The binder covers a largely helical surface near the N terminus of the bacterial ribonuclease VapC, together with the adjoining loops and helical residues from further along the chain. It is a minibinder of 73 residues that lays two helices across this site.

Target sequence: MYLIDTNTFSDAHKGVPEPVAWLSSVDSGSVYLSVITLGEIERGIEMVRASKPAKARELEKWLQTLRQENGDRILPITEDVALEWGRLSARHRRGEADALIAATAIVHGLTVVTRNIADFDGTGVAVLNPWSDAPA

Starting binder sequence: SEEEQMEESLRIIAAVIAKQRRQVVEAKRALAAGGALSPRGETPEELRQRIQRLKDTIAFMRKLAAHIKRLMQ

The two are predicted to dock like this:
Amino acid sequence: MYLIDTNTFSDAHKGVPEPVAWLSSVDSGSVYLSVITLGEIERGIEMVRASKPAKARELEKWLQTLRQENGDRILPITEDVALEWGRLSARHRRGEADALIAATAIVHGLTVVTRNIADFDGTGVAVLNPWSDAPA
Amino acid sequence: SEEEQMEESLRIIAAVIAKQRRQVVEAKRALAAGGALSPRGETPEELRQRIQRLKDTIAFMRKLAAHIKRLMQ
Repeated sequence: MYLIDTNTFSDAHKGVPEPVAWLSSVDSGSVYLSVITLGEIERGIEMVRASKPAKARELEKWLQTLRQENGDRILPITEDVALEWGRLSARHRRGEADALIAATAIVHGLTVVTRNIADFDGTGVAVLNPWSDAPA
Repeated sequence: SEEEQMEESLRIIAAVIAKQRRQVVEAKRALAAGGALSPRGETPEELRQRIQRLKDTIAFMRKLAAHIKRLMQ
């Protein structure tokens, strides 16, 4: 069971072959998202809304589809996740999104799927990099 | 190039969908035989669940392919 980070999931949807191949190698029901991924996508939409409104509308449709299709596999930030986030943040400085992803993965026993495995050093979370850990 | 990457990704998706569709056919045959032909010794309920997981994954991969194709246009 896996928790895919925002950049890896986004790269698959841009047609980058390594994350596409990895997603093709697993059951879609085994792949989880954090609500933080939804927030990061929304932030990207807001950043382009004024300059590229047609692209922003396309991304909004994509976000709506992700929410509808992943349902119960979109994991919230619960009390347990927030407490784990607090423990991780006290030990190492790292990006808030990465710390929340790691905390979510620890609480749910998930492997984080990311290109930047070093960002998760010291968390104790299992990590997998689709660019280097090719599927069978 | 980005276009070459997108084309490679579409080839990967197509190959996986083809394999998964064959697995659906095999699992449906086993279900029609009451599970007697299941290579994994699956019950009818386990076969129905595996068929549903395969169909859900095929649907996911088709939507990913459609999204990539839209970016190429």

All structures and mutational effects described here come from computation, and none has been measured experimentally. Each design carries one binder mutation and is compared with the parent sequence, meaning the best design up to that point.

## Design 1: Arg70

With histidine in place of Arg70, the interface is predicted to become stronger. The arginine, on binder helix 2, has no stable contact with the target, whereas histidine just reaches target Glu58. The shorter polar side chain may sit more easily beside this carboxylate, although so light a contact is a thin explanation. His70 is carried forward.

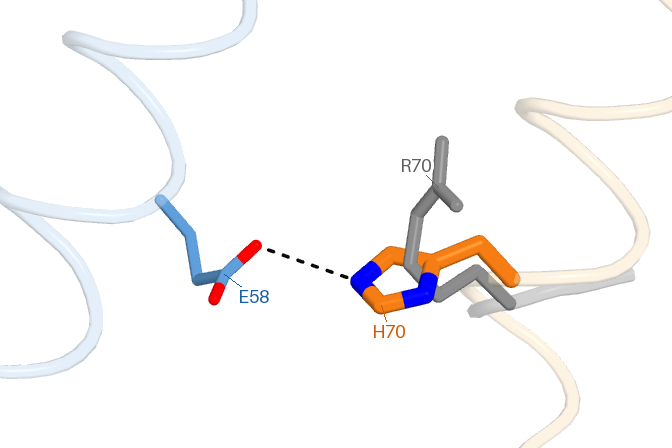
Histidine (orange) in place of Arg70 (gray), with target Glu58 in blue. These views use one predicted model apiece and draw its polar contacts as dashes; only those that persist from model to model count as bonds in the text.

## Design 2: Ile68

For histidine in place of Ile68, the prediction is much weaker binding than that of the parent sequence. The isoleucine, on helix 2, rests against target Gly15, and the mutant cannot be placed reliably on the target. A polar ring is probably a poor substitute for an aliphatic group against the exposed glycine backbone.

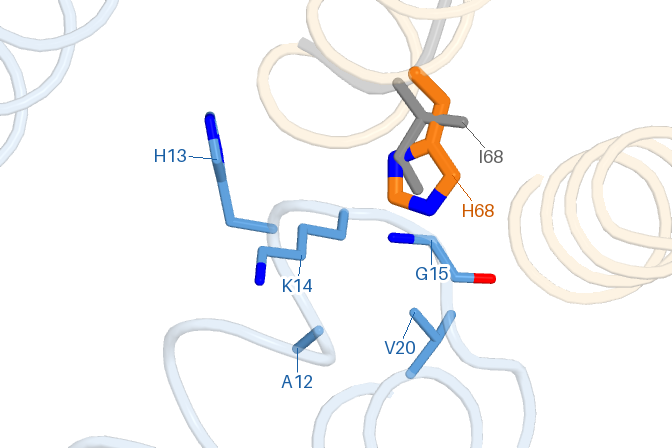
Histidine in place of Ile68, with target His13, Lys14, Gly15 and Val20.

## Design 3: Val16

Methionine in place of Val16 looks like an even exchange in the model. Both side chains lie against target Ser24 from helix 1, so the extra length apparently finds nothing more to hold. The parent sequence keeps valine.

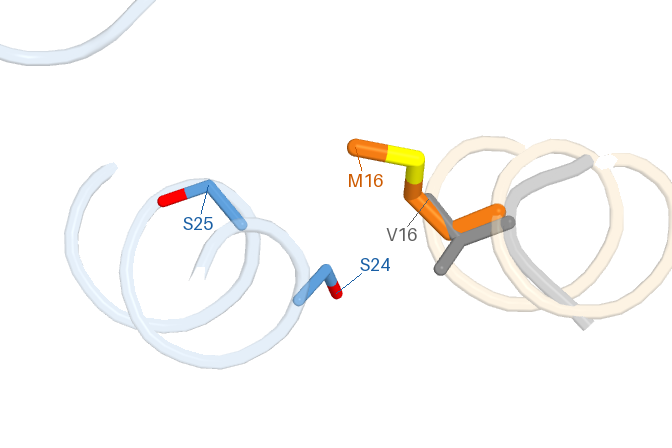
Methionine in place of Val16, with target Ser24 and Ser25.

## Design 4: Met6

Judged against the parent sequence, leucine in place of Met6 greatly diminishes predicted binding. Methionine, on helix 1, only grazes target Lys14 and Gly15. Leucine settles against Gly15, and binder His67 gains a hydrogen bond to the backbone of target His13. These contacts do not explain the loss.

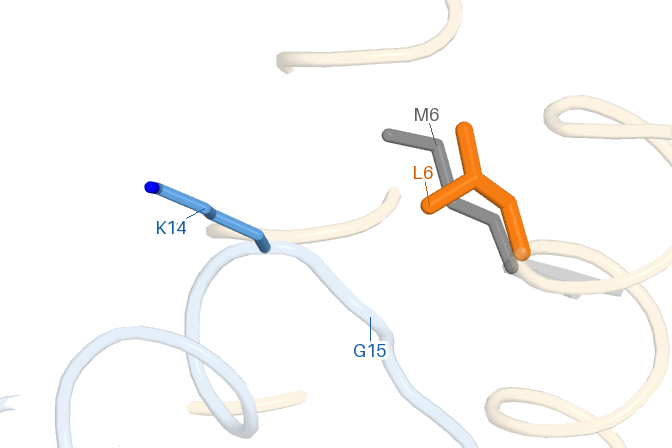
Leucine in place of Met6, with target Lys14 and Gly15.

## Design 5: Ser9

With phenylalanine in place of Ser9, the interface is expected to become far weaker. This helix 1 serine hydrogen-bonds to the backbone of target Gly15 and fits against Gly15 and Val20. The mutant has no dependable binding arrangement, plausibly because the ring cannot form that bond and needs much more room.

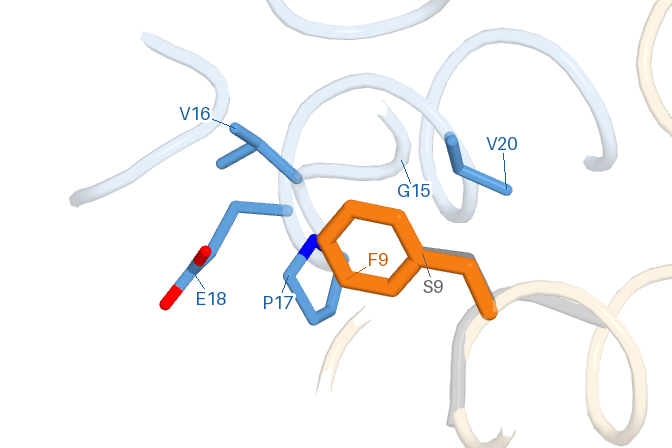
Phenylalanine in place of Ser9, overlaid on the parent's pose, with target Gly15 through Glu18 and Val20.

## Design 6: Leu71

For alanine in place of Leu71, the computed result is a large loss of binding. Leucine, near the end of helix 2, brushes target His13 and Lys14, while alanine makes no lasting contact. The larger side chain may provide more nonpolar cover at this edge than its light contacts suggest.

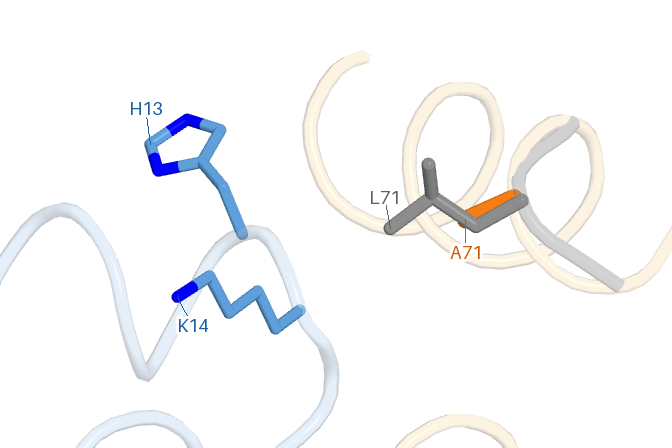
Alanine in place of Leu71, with target His13 and Lys14.

## Design 7: Met61

Asparagine in place of Met61 looks like an improvement in predicted binding. Both residues lie against target Ser24 from helix 2, but the amide also hydrogen-bonds to its backbone. Elsewhere, binder Gln20 bonds to the backbone of the same serine, binder Thr57 gains a bond to target Ser28, and binder Ile12 meets target Pro17. A short polar side chain seems to suit this accessible backbone and may help both helices settle. Asn61 joins His70 in the parent sequence.

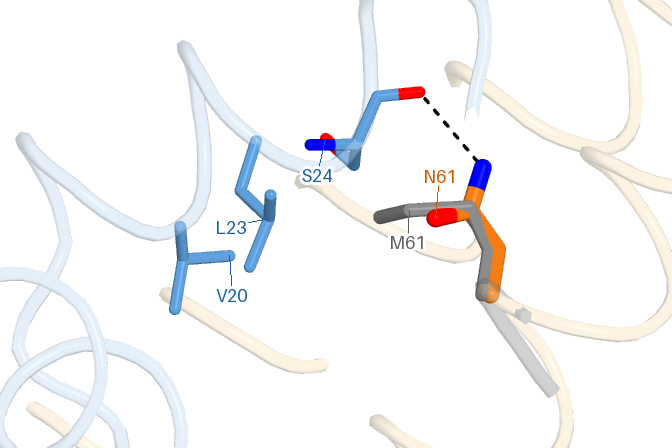
Asparagine in place of Met61, with target Val20, Leu23 and Ser24.

## Design 8: His70

Relative to the parent sequence, tyrosine in place of His70 leaves predicted binding about the same. In the current parent, histidine hydrogen-bonds to target Glu58. Tyrosine leans on that residue instead, and binder Leu71 loses its packing against target Lys14. The ring's contact may offset what is given up, and His70 stays.

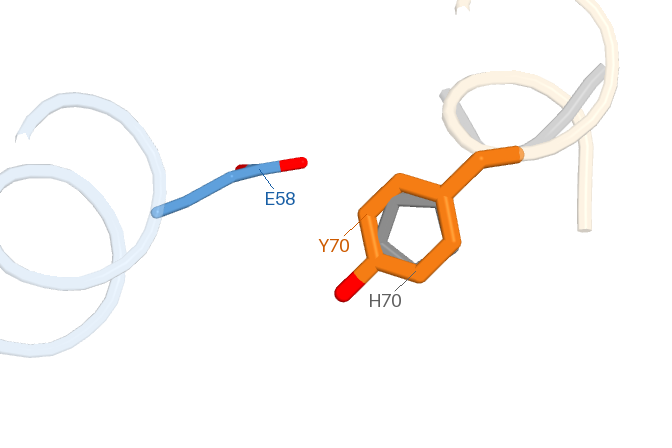
Tyrosine in place of His70, with target Glu58.

## Design 9: Ala59

With leucine in place of Ala59, the modelled interface becomes neither stronger nor weaker. Neither residue engages the target consistently from this helix 2 position, so the added bulk presumably goes unused. Alanine is retained.

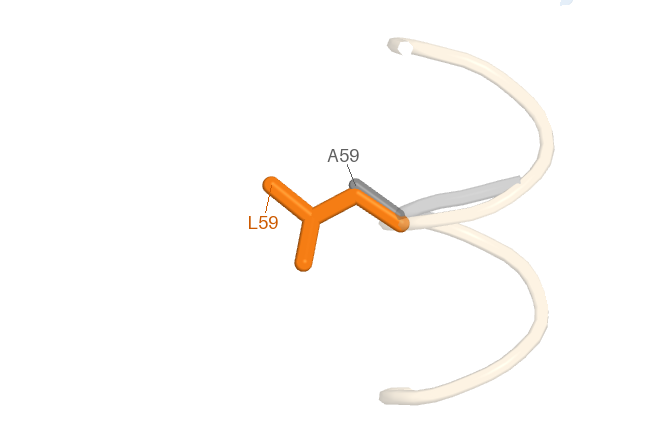
Leucine in place of Ala59, with no target residue near enough to be drawn.

## Design 10: Glu8

For tyrosine in place of Glu8, the prediction is essentially unchanged binding. Each rests on target Pro17 from helix 1. Aromatic rings often pair well with proline, but here the methylene groups of glutamate seem to serve equally well, and Glu8 remains.

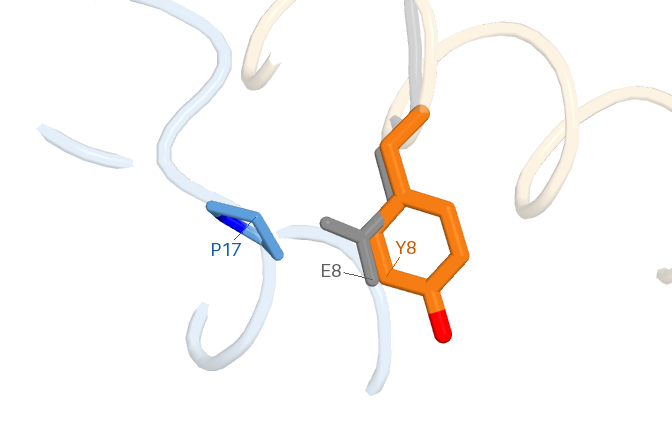
Tyrosine in place of Glu8, with target Pro17.

## Design 11: His67

Glutamine in place of His67 appears neutral in the model. Like histidine, it sits against target His13 and Trp62 from helix 2, which suggests that these aromatic residues do not require a ring as their partner. The mutation is not adopted.

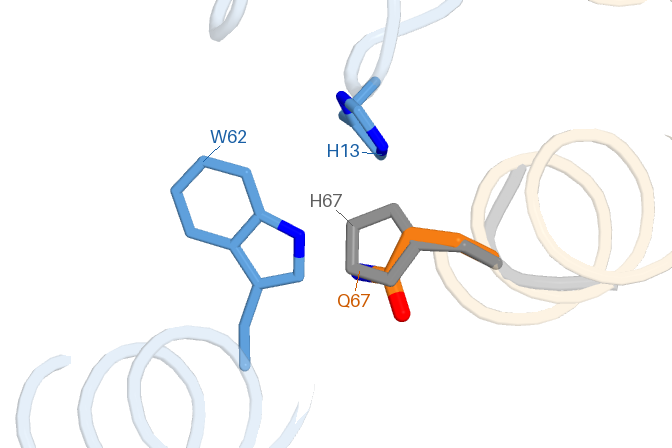
Glutamine in place of His67, with target His13 and Trp62.

## Design 12: Asp56

Compared with the parent sequence, serine in place of Asp56 confers no appreciable change in computed binding. Either residue only skims target Ser28 from helix 2, so the negative charge seems to matter little. Aspartate is kept.

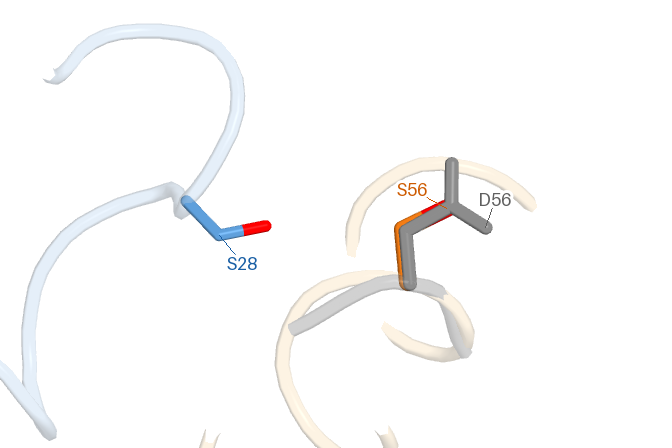
Serine in place of Asp56, with target Ser28.

## Design 13: Ser9

With glutamine in place of Ser9, the interface is predicted to become much weaker. Glutamine lies on target Pro17, giving up serine's hydrogen bond to Gly15 and its fit against Gly15 and Val20. Binder Glu8 and Ile12 both lose target Pro17, and Ile12 also loses target Ala21. New contacts from binder Thr57 to target Asp27 and from binder Ile68 to target Val20 do not compensate. The longer side chain, though polar, probably displaces helix 1.

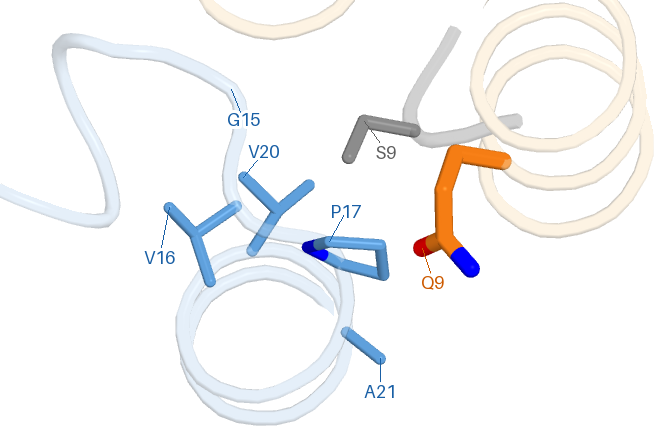
Glutamine in place of Ser9, with target Gly15, Pro17, Val20 and Ala21.

## Design 14: His67

For tyrosine in place of His67, computed binding is on a par with the parent sequence. Tyrosine preserves the packing against target His13 and Trp62, although binder Leu71 no longer rests on target Lys14. The position appears to accept several fairly large side chains, and histidine stays.

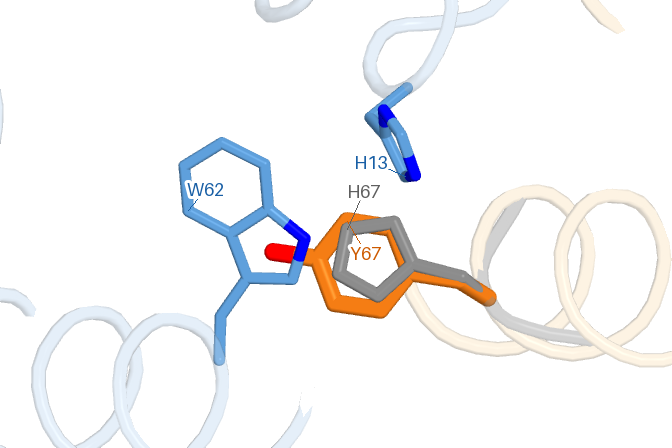
Tyrosine in place of His67, with target His13 and Trp62.

## Design 15: Thr57

Asparagine in place of Thr57 looks like neither a gain nor a loss in the prediction. It reproduces this helix 2 threonine's hydrogen bonds to the backbone and side chain of target Ser28, which may be what matters here. Binder Gln20 loses its bond to target Ser24, and binder Arg53 its salt bridge to target Asp27, at no evident net cost. Threonine is retained.

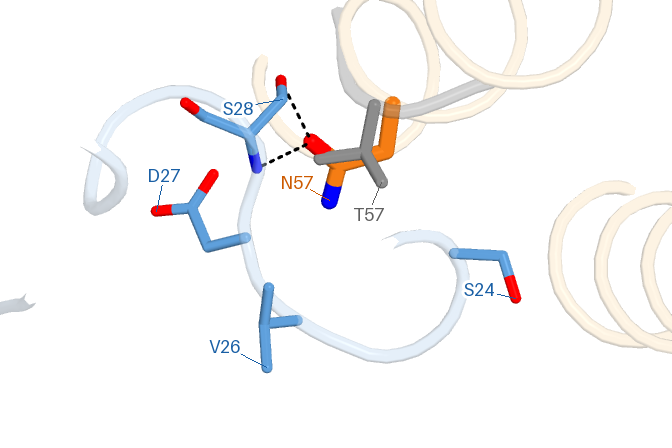
Asparagine in place of Thr57, with target Ser24, Val26, Asp27 and Ser28.

## Design 16: Arg53

Judged against the parent sequence, asparagine in place of Arg53 makes little difference to expected binding. It still contacts target Asp27 from helix 2 but lacks arginine's salt bridge, implying that this charge pair contributes little. The parent keeps arginine.

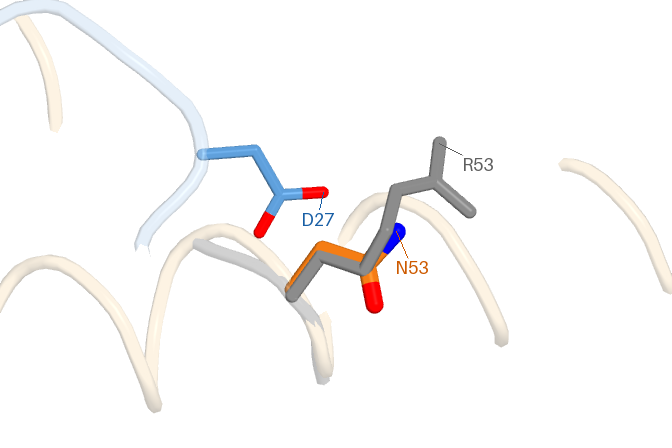
Asparagine in place of Arg53, with target Asp27.

## Design 17: Ser9

With valine in place of Ser9, the modelled interface becomes far weaker. Valine touches target Pro17 and Val20 but has no hydroxyl to bond with the backbone of Gly15. Binder Glu8 and Ile12 lose target Pro17, and binder Val16 loses target Ser24. On helix 2, Leu64 gains packing against target Val20 and His67 gains hydrogen bonds to target His13. Even a modest increase in bulk, combined with loss of serine's bond, seems enough to unseat helix 1.

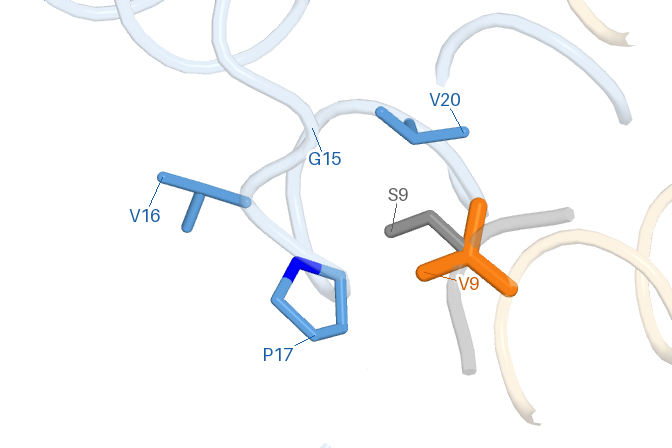
Valine in place of Ser9, with target Gly15, Val16, Pro17 and Val20.

## Design 18: Thr57

For leucine in place of Thr57, the prediction is weaker binding. Leucine lies against target Asp27 and forfeits the hydrogen bonds to Ser28. Binder Arg53 loses both its packing and its salt bridge with target Asp27, and binder Gln20 its bond to target Ser24, while binder His67 gains one to the backbone of target His13. Since asparagine at position 57 also loses the salt bridge and the Gln20 bond without penalty, the missing bonds to Ser28 are the likelier cause.

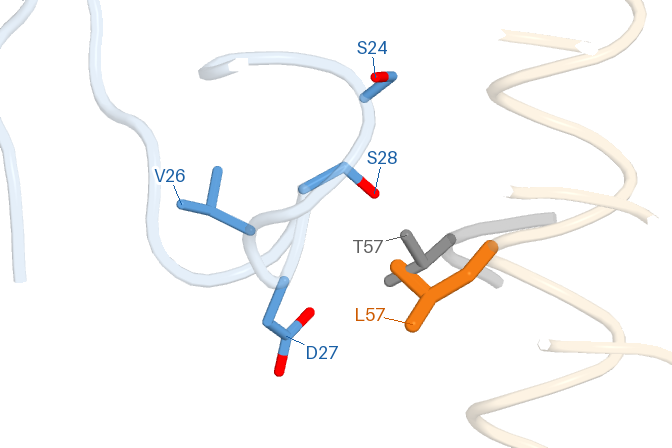
Leucine in place of Thr57, with target Ser24, Val26, Asp27 and Ser28.

## What the predictions favor

The best sequence overall is design 7, with histidine in place of Arg70 and asparagine in place of Met61. It is predicted to bind far better than the starting design, and its interface is modelled with confidence.

Final binder sequence: SEEEQMEESLRIIAAVIAKQRRQVVEAKRALAAGGALSPRGETPEELRQRIQRLKDTIAFNRKLAAHIKHLMQ

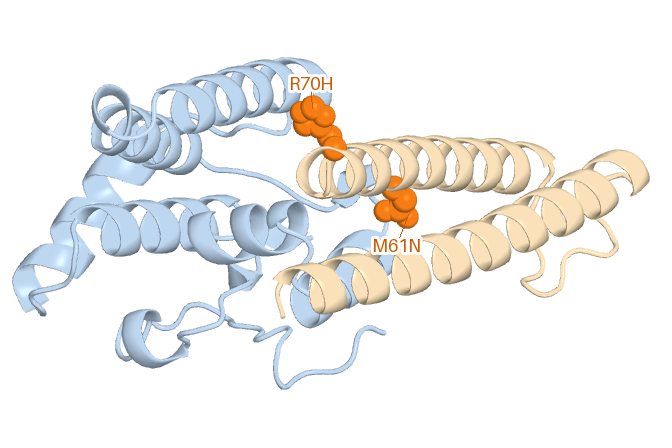
The whole final complex, with the target in pale blue, the binder in pale orange and the mutated side chains, Asn61 and His70, as orange spheres.

The predictions favor compact polar side chains where the target offers its backbone for hydrogen bonding: serine at binder position 9 for target Gly15, asparagine at 61 for target Ser24, and threonine or asparagine at 57 for target Ser28. Around target Lys14 and Gly15, they favor keeping the binder's nonpolar Met6, Ile68 and Leu71, although each is compared with only one alternative. Beside target Glu58, histidine at 70 is preferred to arginine, and tyrosine does about as well as histidine.

Binder positions 8, 16, 53, 56, 59 and 67 tolerate the replacements examined without benefiting from them. Binder Gln5, Ile12, Ile13, Phe60 and Leu64 supply further packing, and Lys63 forms a salt bridge with target Glu69, but their importance is untested. The changes to avoid, according to the models, are a larger residue at 9, a side chain unable to hydrogen-bond at 57, a polar ring at 68, truncation at 71 and leucine at 6.